Engineer: The target is an outer membrane protein beta-barrel domain-containing protein from Vibrionaceae: MKKYLLALGLMMAVPFSAQASQAVGIFFGSPMSGIQYKHHDLRFSLGIDDFGLAFDKTFNLGSLTKDPGMNNLYTFVGAQYVDNKYNKLGVRGGIGFQVPVDSFEFYGEVGPTLYVVEDVDLELEGQLGFRIRF

The starting design is a 65-residue minibinder: DHIHIKVDKETLDLIFDVLADPTEETQQKLFDKLLENAGTDDPDVKAFIRFFIAIIAITRAILTQ

Backbone model:
């Protein structure tokens, strides 16, 4: 009886663990602040203070380097659109850190954004955020 | 203050040169051009330019795996 219940519990937990890594959150920074949804290594951001959209792919540096000491670090690349006077469409990349605590996750990142509409320019941007995993 | 560097067509071509082939030569050419466009010798601006070039090289590595 007990070993079958444990086996069933482990089997039910494994699919959730393998599929888990969704999070919703808020972030603050440049060029925008707003709400965010993350699904595995894909991140979707919606700017609220100015309308904006961003789509990023994240890469865990611990996994890339085969060094568990870097598991809290990541690199990212993505594209963004922000509706303001000076900068609109751009491509972005950078490095960040994330600190998971139970269902919560704090993160901070910095990186260059290359804006490609009207005037082409390069800016240093960054954000801090908080996500709840579910 | 935010770091902001203008990118003209020559600079954009150099960005793509690094992405296509990130050698010491292509990276140095891009660094020199971005530093010229920035119009300063500020160490923080130099560090940012090197950070940007490193991100290009990382992006290349990701795209070619």
């Amino acid at each position: 009886m007990k070993k079958y219940l444990l086996a069933l519990g482990l089997m039910m937990a494994v699919p959730f663990s393998a599929q888990a890594s969704q999070a919703v959150g808020i972030f603050f920074g440049s060029p925008m602040s707003g709400i965010q949804y993350k699904h595995h290594d894909l991140r979707f951001s919606l700017g609220i203070d100015d309308f904006g959209l961003a789509f990023d792919k994240t890469f865990n540096l611990g996994s890339l380097t085969k060094d568990p000491g870097m598991n809290n670090l990541y690199t990212f690349v993505g594209a963004q659109y922000v509706d303001n006077k000076y900068n609109k469409l751009g491509v972005r990349g950078g490095i960040g850190f994330q600190v998971p605590v139970d269902s919560f996750e704090f993160y901070g990142e910095v990186g260059p954004t290359l804006y490609v509409v009207e005037d082409v320019d390069l800016e240093l941007e960054g954000q801090l955020g908080f996500r709840i995993r579910f | 203050d935010h770091i902001h560097i203008k990118v003209d067509k020559e600079t954009l071509d150099l960005i793509f040169d690094v992405l296509a082939d990130p050698t010491e030569e292509t990276q140095q050419k891009l660094f020199d051009k971005l530093l010229e466009n920035a119009g300063t010798d500020d160490p923080d601006v130099k560090a940012f330019i090197r950070f940007f070039i490193a991100i290009i090289a990382i992006t290349r590595a990701i795209l070619t795996q």

How does it sit?

Analyst: Its strand pairs with a target strand, and binder I3, I5 and V7 make backbone hydrogen bonds to target L124, L122 and V120. Its third helix lays F48, F51, F52, I55, I58 and I62 across the target's sheet, from L122 and P112 past G93 and G94 to F59. All structures and outcomes here come from computation, not from experiment.

Engineer: What happens with binder mutations I to L at position 15, F to N at 51 and T to R at 59?

Analyst: The variant scores far below the start, which remains the parent, and cannot be placed reliably. Binder F51 had covered target I95, V110, G111, P112 and L124. Small, polar asparagine probably suits that greasy patch poorly, though any of the three mutations could contribute.

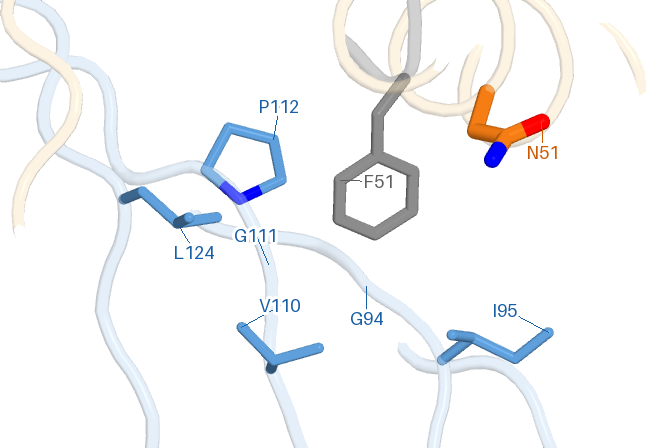
F to N at position 51 near target I95, V110 and P112, with the old side chain gray, the new orange and target residues blue. Here and below, any dashes link polar atoms that lie close in one sampled model; the text follows the consensus of the predictions, so the two can differ.

Engineer: And I to H at position 55?

Analyst: This is predicted to boost binding greatly, and it becomes the parent. Isoleucine rested on target G93, G94 and P112. Histidine stays on the glycines and adds hydrogen bonds to target T75 and the backbone of F76 and G94. Glycine leaves backbone accessible, which plausibly rewards a flat, polar ring.

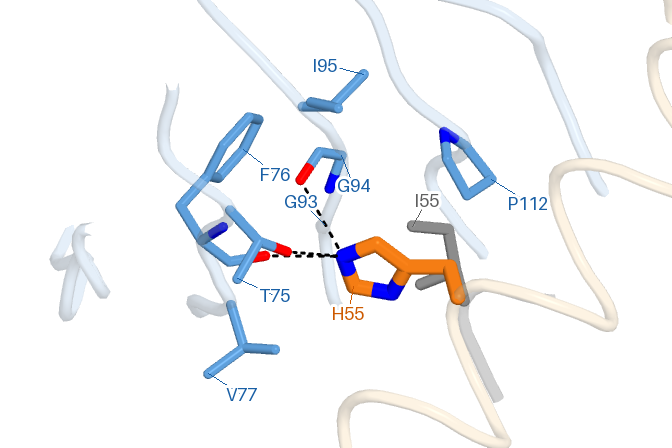
I to H at position 55, with target T75, F76, G93 and G94.

Engineer: What about F to Y at position 52?

Analyst: It scores level with the parent and is not kept. Either ring lies against target P112 and L122, and the hydroxyl finds no new partner.

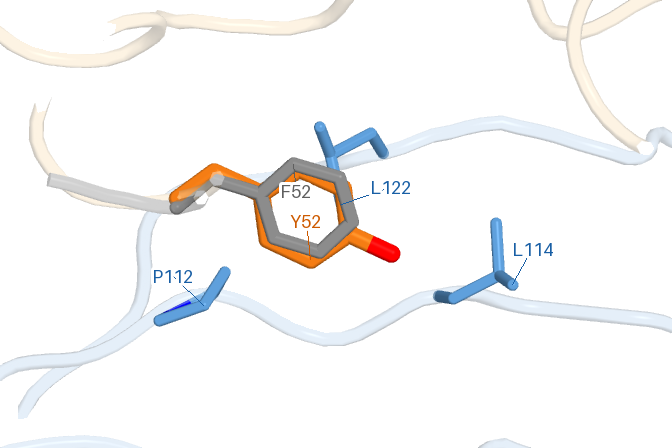
F to Y at position 52, beside target P112, L114 and L122.

Engineer: Take H to K at position 4, T to H at 59 and I to F at 62.

Analyst: Together they underperform badly in silico. Binder K4 trades hydrogen bonds for salt bridges with target D121 and E123, binder H59 gains a hydrogen bond to target T75, and binder F62 keeps target L64 but loses F59. Added polar contacts evidently guarantee nothing, and no single culprit can be named.

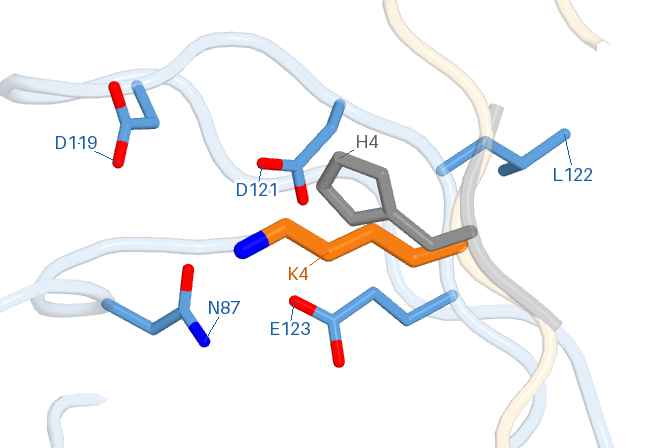
H to K at position 4, near target D121 and E123.

Engineer: How do K to E at position 9 and L to S at 14 fare?

Analyst: The pair scores above the parent and is carried forward. Neither first-helix position holds a lasting contact with the target, before or after, and binder V7 loses touch with target L114. The contacts do not explain the gain.

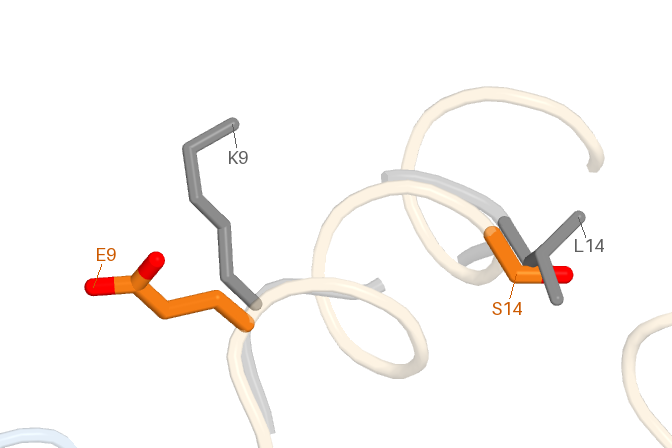
K to E at position 9 and L to S at 14, with no target residue close enough to draw.

Engineer: What does F to Y at position 48 do?

Analyst: It is predicted to diminish binding sharply. Tyrosine retains target P112, L122 and L124, but hydrogen-bonds to the E123 backbone instead of packing against that residue, while binder I15 leaves target L114. Burying the hydroxyl may cost more than its bond repays.

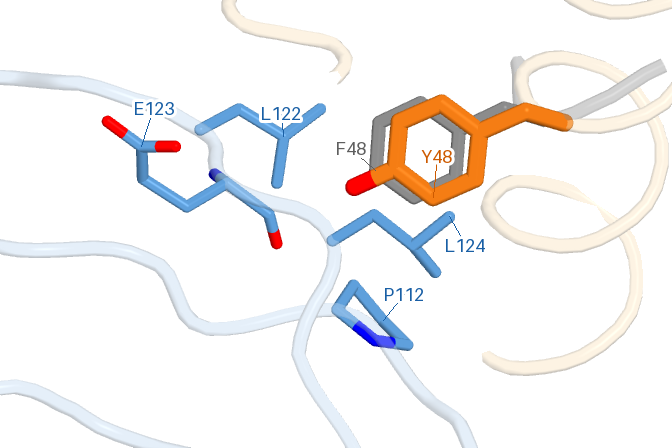
F to Y at position 48, among target P112, L122, E123 and L124.

Engineer: Suppose we combine H to I at position 55 with T to I at 59.

Analyst: That is expected to be a much weaker binder. Binder residue 59 meets target V77 either way. Binder I55 adds contact with target I95 and P112 but forfeits histidine's hydrogen bonds, the likely cause given the earlier single mutation there.

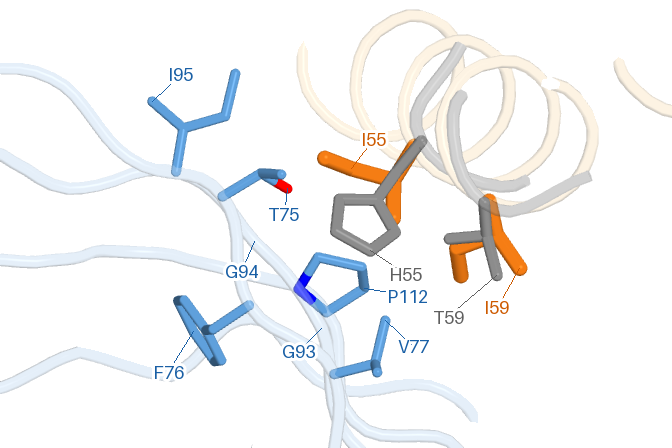
H to I at position 55 and T to I at 59, with target T75, F76, V77 and G94.

Engineer: And I to H at position 3, K to V at 6 and F to N at 51?

Analyst: This variant scores far below the parent, with no dependable binding arrangement. In the parent, I3 rests on target L124, K6 forms salt bridges with target D119 and D121, and F51 covers the hydrophobic patch. Making two nonpolar contacts polar may be responsible, but the effects cannot be separated.

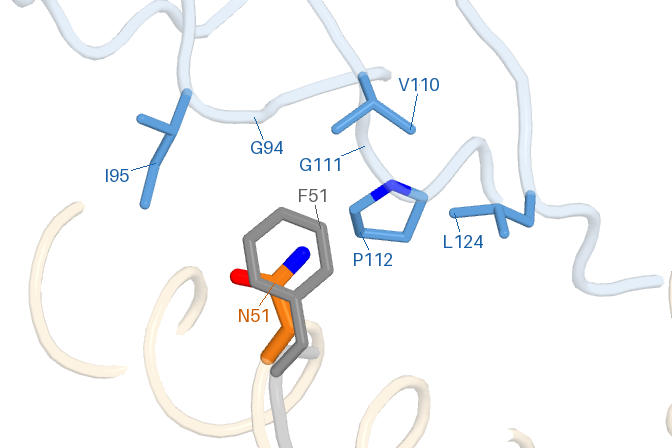
F to N at position 51, facing target I95, V110, G111 and P112.

Engineer: What about K to Q at position 6 alone?

Analyst: Predicted binding is essentially unchanged, so lysine stays. Glutamine gives up the salt bridges and only grazes target V120 and D121, suggesting those charge pairs contribute little.

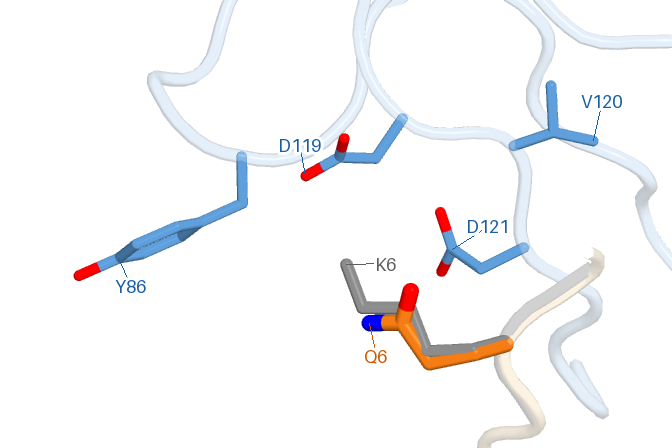
K to Q at position 6, near target D119, V120 and D121.

Engineer: How about F to Y at both positions 48 and 51?

Analyst: The variant underperforms severely in silico, and its placement is uncertain. Both phenylalanines had sat on largely nonpolar surface around target P112. Tyrosine at 48 was already harmful alone, so the share due to 51 is unknown.

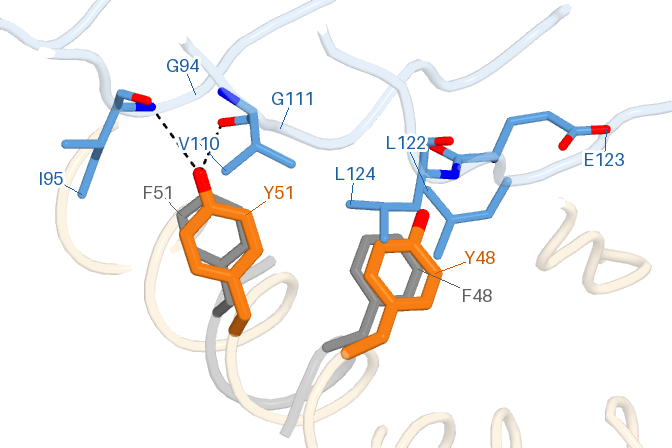
F to Y at positions 48 and 51, with target I95, V110, L122 and L124.

Engineer: Consider I to E at position 5, L to F at 12 and I to V at 15.

Analyst: These are predicted to diminish binding greatly, and no convincing complex emerges. Binder I5 had paired with the backbone of target L122, while binder I15 and, faintly, L12 touched target L114. A charge beside L122 could disturb strand pairing, though the helix mutations may matter too.

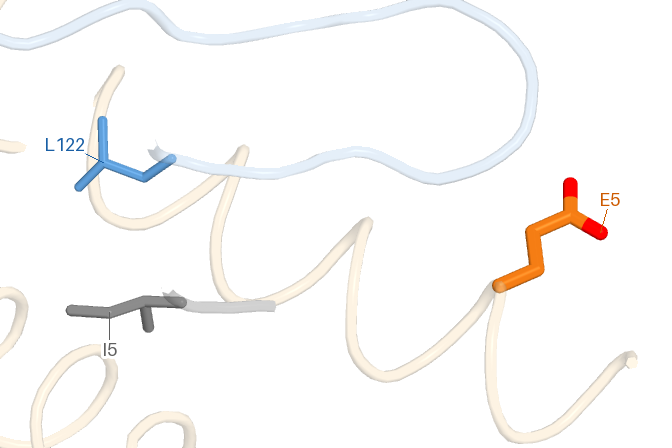
I to E at position 5 beside target L122, with the variant laid onto the parent's pose.

Engineer: What follows from I to V at position 3 with H to K at 55?

Analyst: A much weaker binder is expected, without a trustworthy pose. Valine shortens the side chain that met target L124, and lysine puts a flexible charge where histidine bonded to target backbone. Either could hurt.

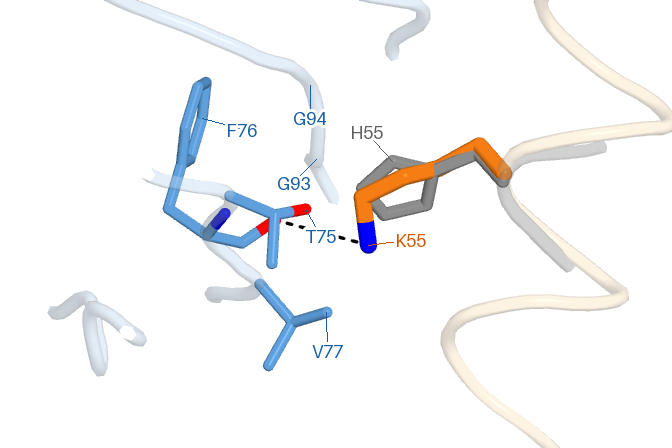
H to K at position 55, near target T75, F76 and G94.

Engineer: And D to Q at position 1, N to Q at 37 and R to K at 60?

Analyst: This variant outperforms the parent in silico and replaces it. None of these positions engages the target consistently in either design. Binder L12 gains contact with target V120, but the link to any one mutation is unclear.

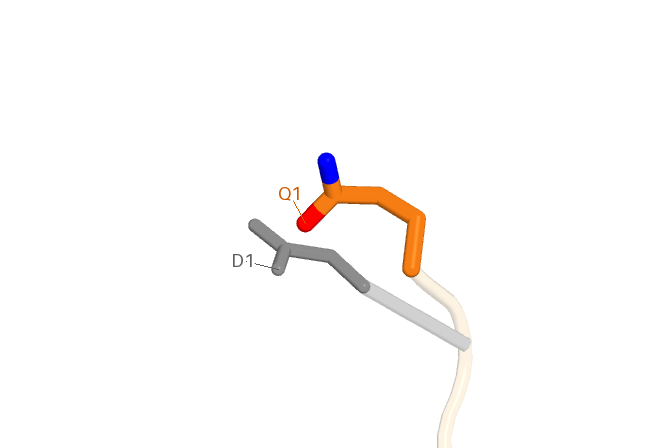
D to Q at position 1, with no target residue near enough to show.

Engineer: What of K to P at position 6, K to R at 29 and H to I at 55?

Analyst: They score far below the parent. Binder residue 6 still only brushes the target, and 29 makes no stable contact. Isoleucine again loses the bonds to the backbone of target F76 and G94, and binder H4 loses its bond to target D121. Removing H55 probably matters, and proline may also strain the strand.

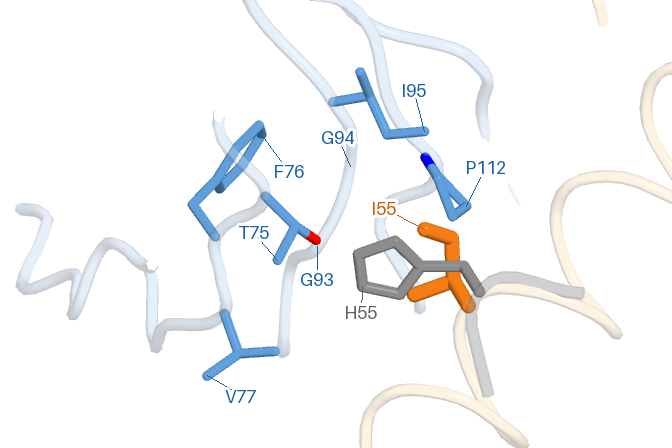
H to I at position 55, with target F76, G93, G94 and I95.

Engineer: How does F to W at position 51 do?

Analyst: It underperforms by a wide margin in silico. Tryptophan keeps most of the patch and reaches target L124 but loses G94, while binder F48 slips off target E123. The larger ring seems to disturb how the helix sits.

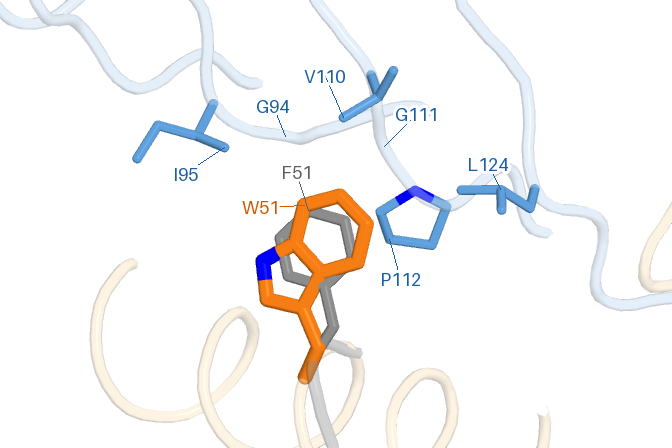
F to W at position 51, against target G94, I95, P112 and L124.

Engineer: Take I to L at position 5, F to I at 48 and L to K at 63.

Analyst: The combination is expected to be a far weaker binder, with no well-defined placement. Binder I5 had paired with target L122, and binder L63 only skimmed target F59. Losing the ring that spanned target P112 and L122 to L124 is a plausible cause, though not isolated.

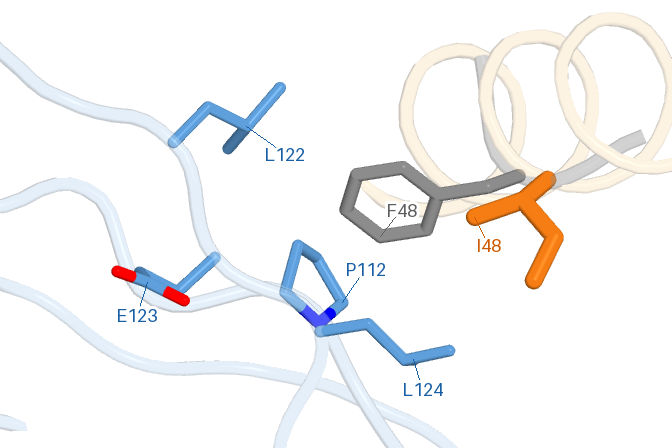
F to I at position 48 near target P112, L122 and L124, with the variant overlaid on the parent's pose.

Engineer: And F to L at position 52 with I to L at 62?

Analyst: They are predicted to diminish binding markedly. Binder L52 still meets target P112 and L122, and binder L62 still meets target F59 and L64. Binder F48 loses target E123, but the contacts hardly explain so large a drop.

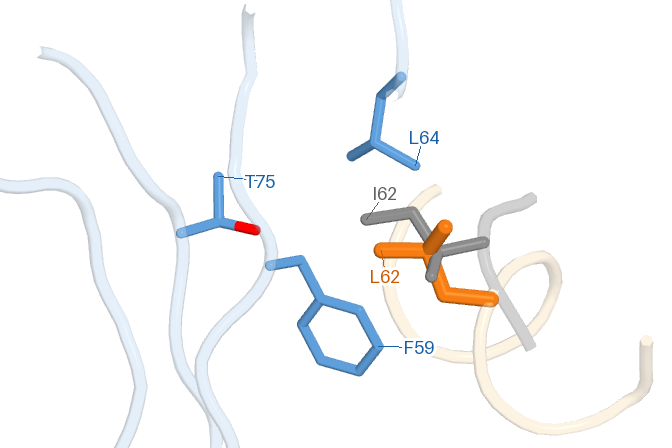
I to L at position 62, beside target F59, L64 and T75.

Engineer: What about V to A at position 7?

Analyst: It scores below the parent. Alanine keeps the backbone bond and packing with target V120 but no longer reaches D121, and binder F51 loses target G94. Valine's bulk may help seat the end of the strand.

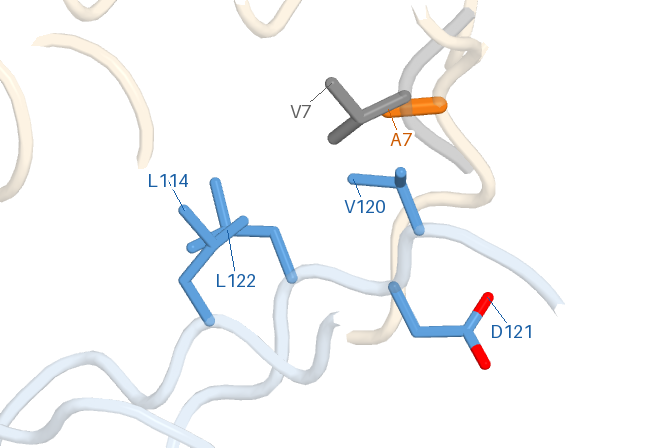
V to A at position 7, near target V120 and D121.

Engineer: Which design is best overall?

Analyst: The one carrying Q1, E9, S14, Q37, H55 and K60, which scores far above the start and has a confidently modelled interface: QHIHIKVDEETLDSIFDVLADPTEETQQKLFDKLLEQAGTDDPDVKAFIRFFIAHIAITKAILTQ

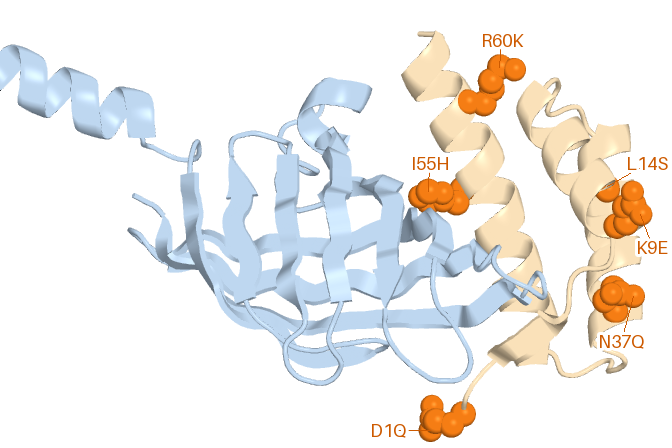
The final complex, with the target pale blue, the binder pale orange and side chains that differ from the start as orange spheres.

Engineer: So what does this target want from a binder?

Analyst: The predictions favor backbone pairing from binder positions 3, 5 and 7 to target L124, L122 and V120, with valine preferred to alanine at 7 and the charge at 6 dispensable. On the binder's helix, they favor phenylalanine at 48 and 51 over the nonpolar surface around target P112, and phenylalanine or tyrosine at 52. The clearest gain is histidine at 55, bonding to target backbone at F76 and G94. Binder T59 and I62 complete the interface, though their replacements appear only in combinations.

The predictions argue against tyrosine at 48, tryptophan at 51 and isoleucine at 55. Less certainly, because other mutations came along, they also disfavor polar residues at 3, 5 and 51, and lysine at 55.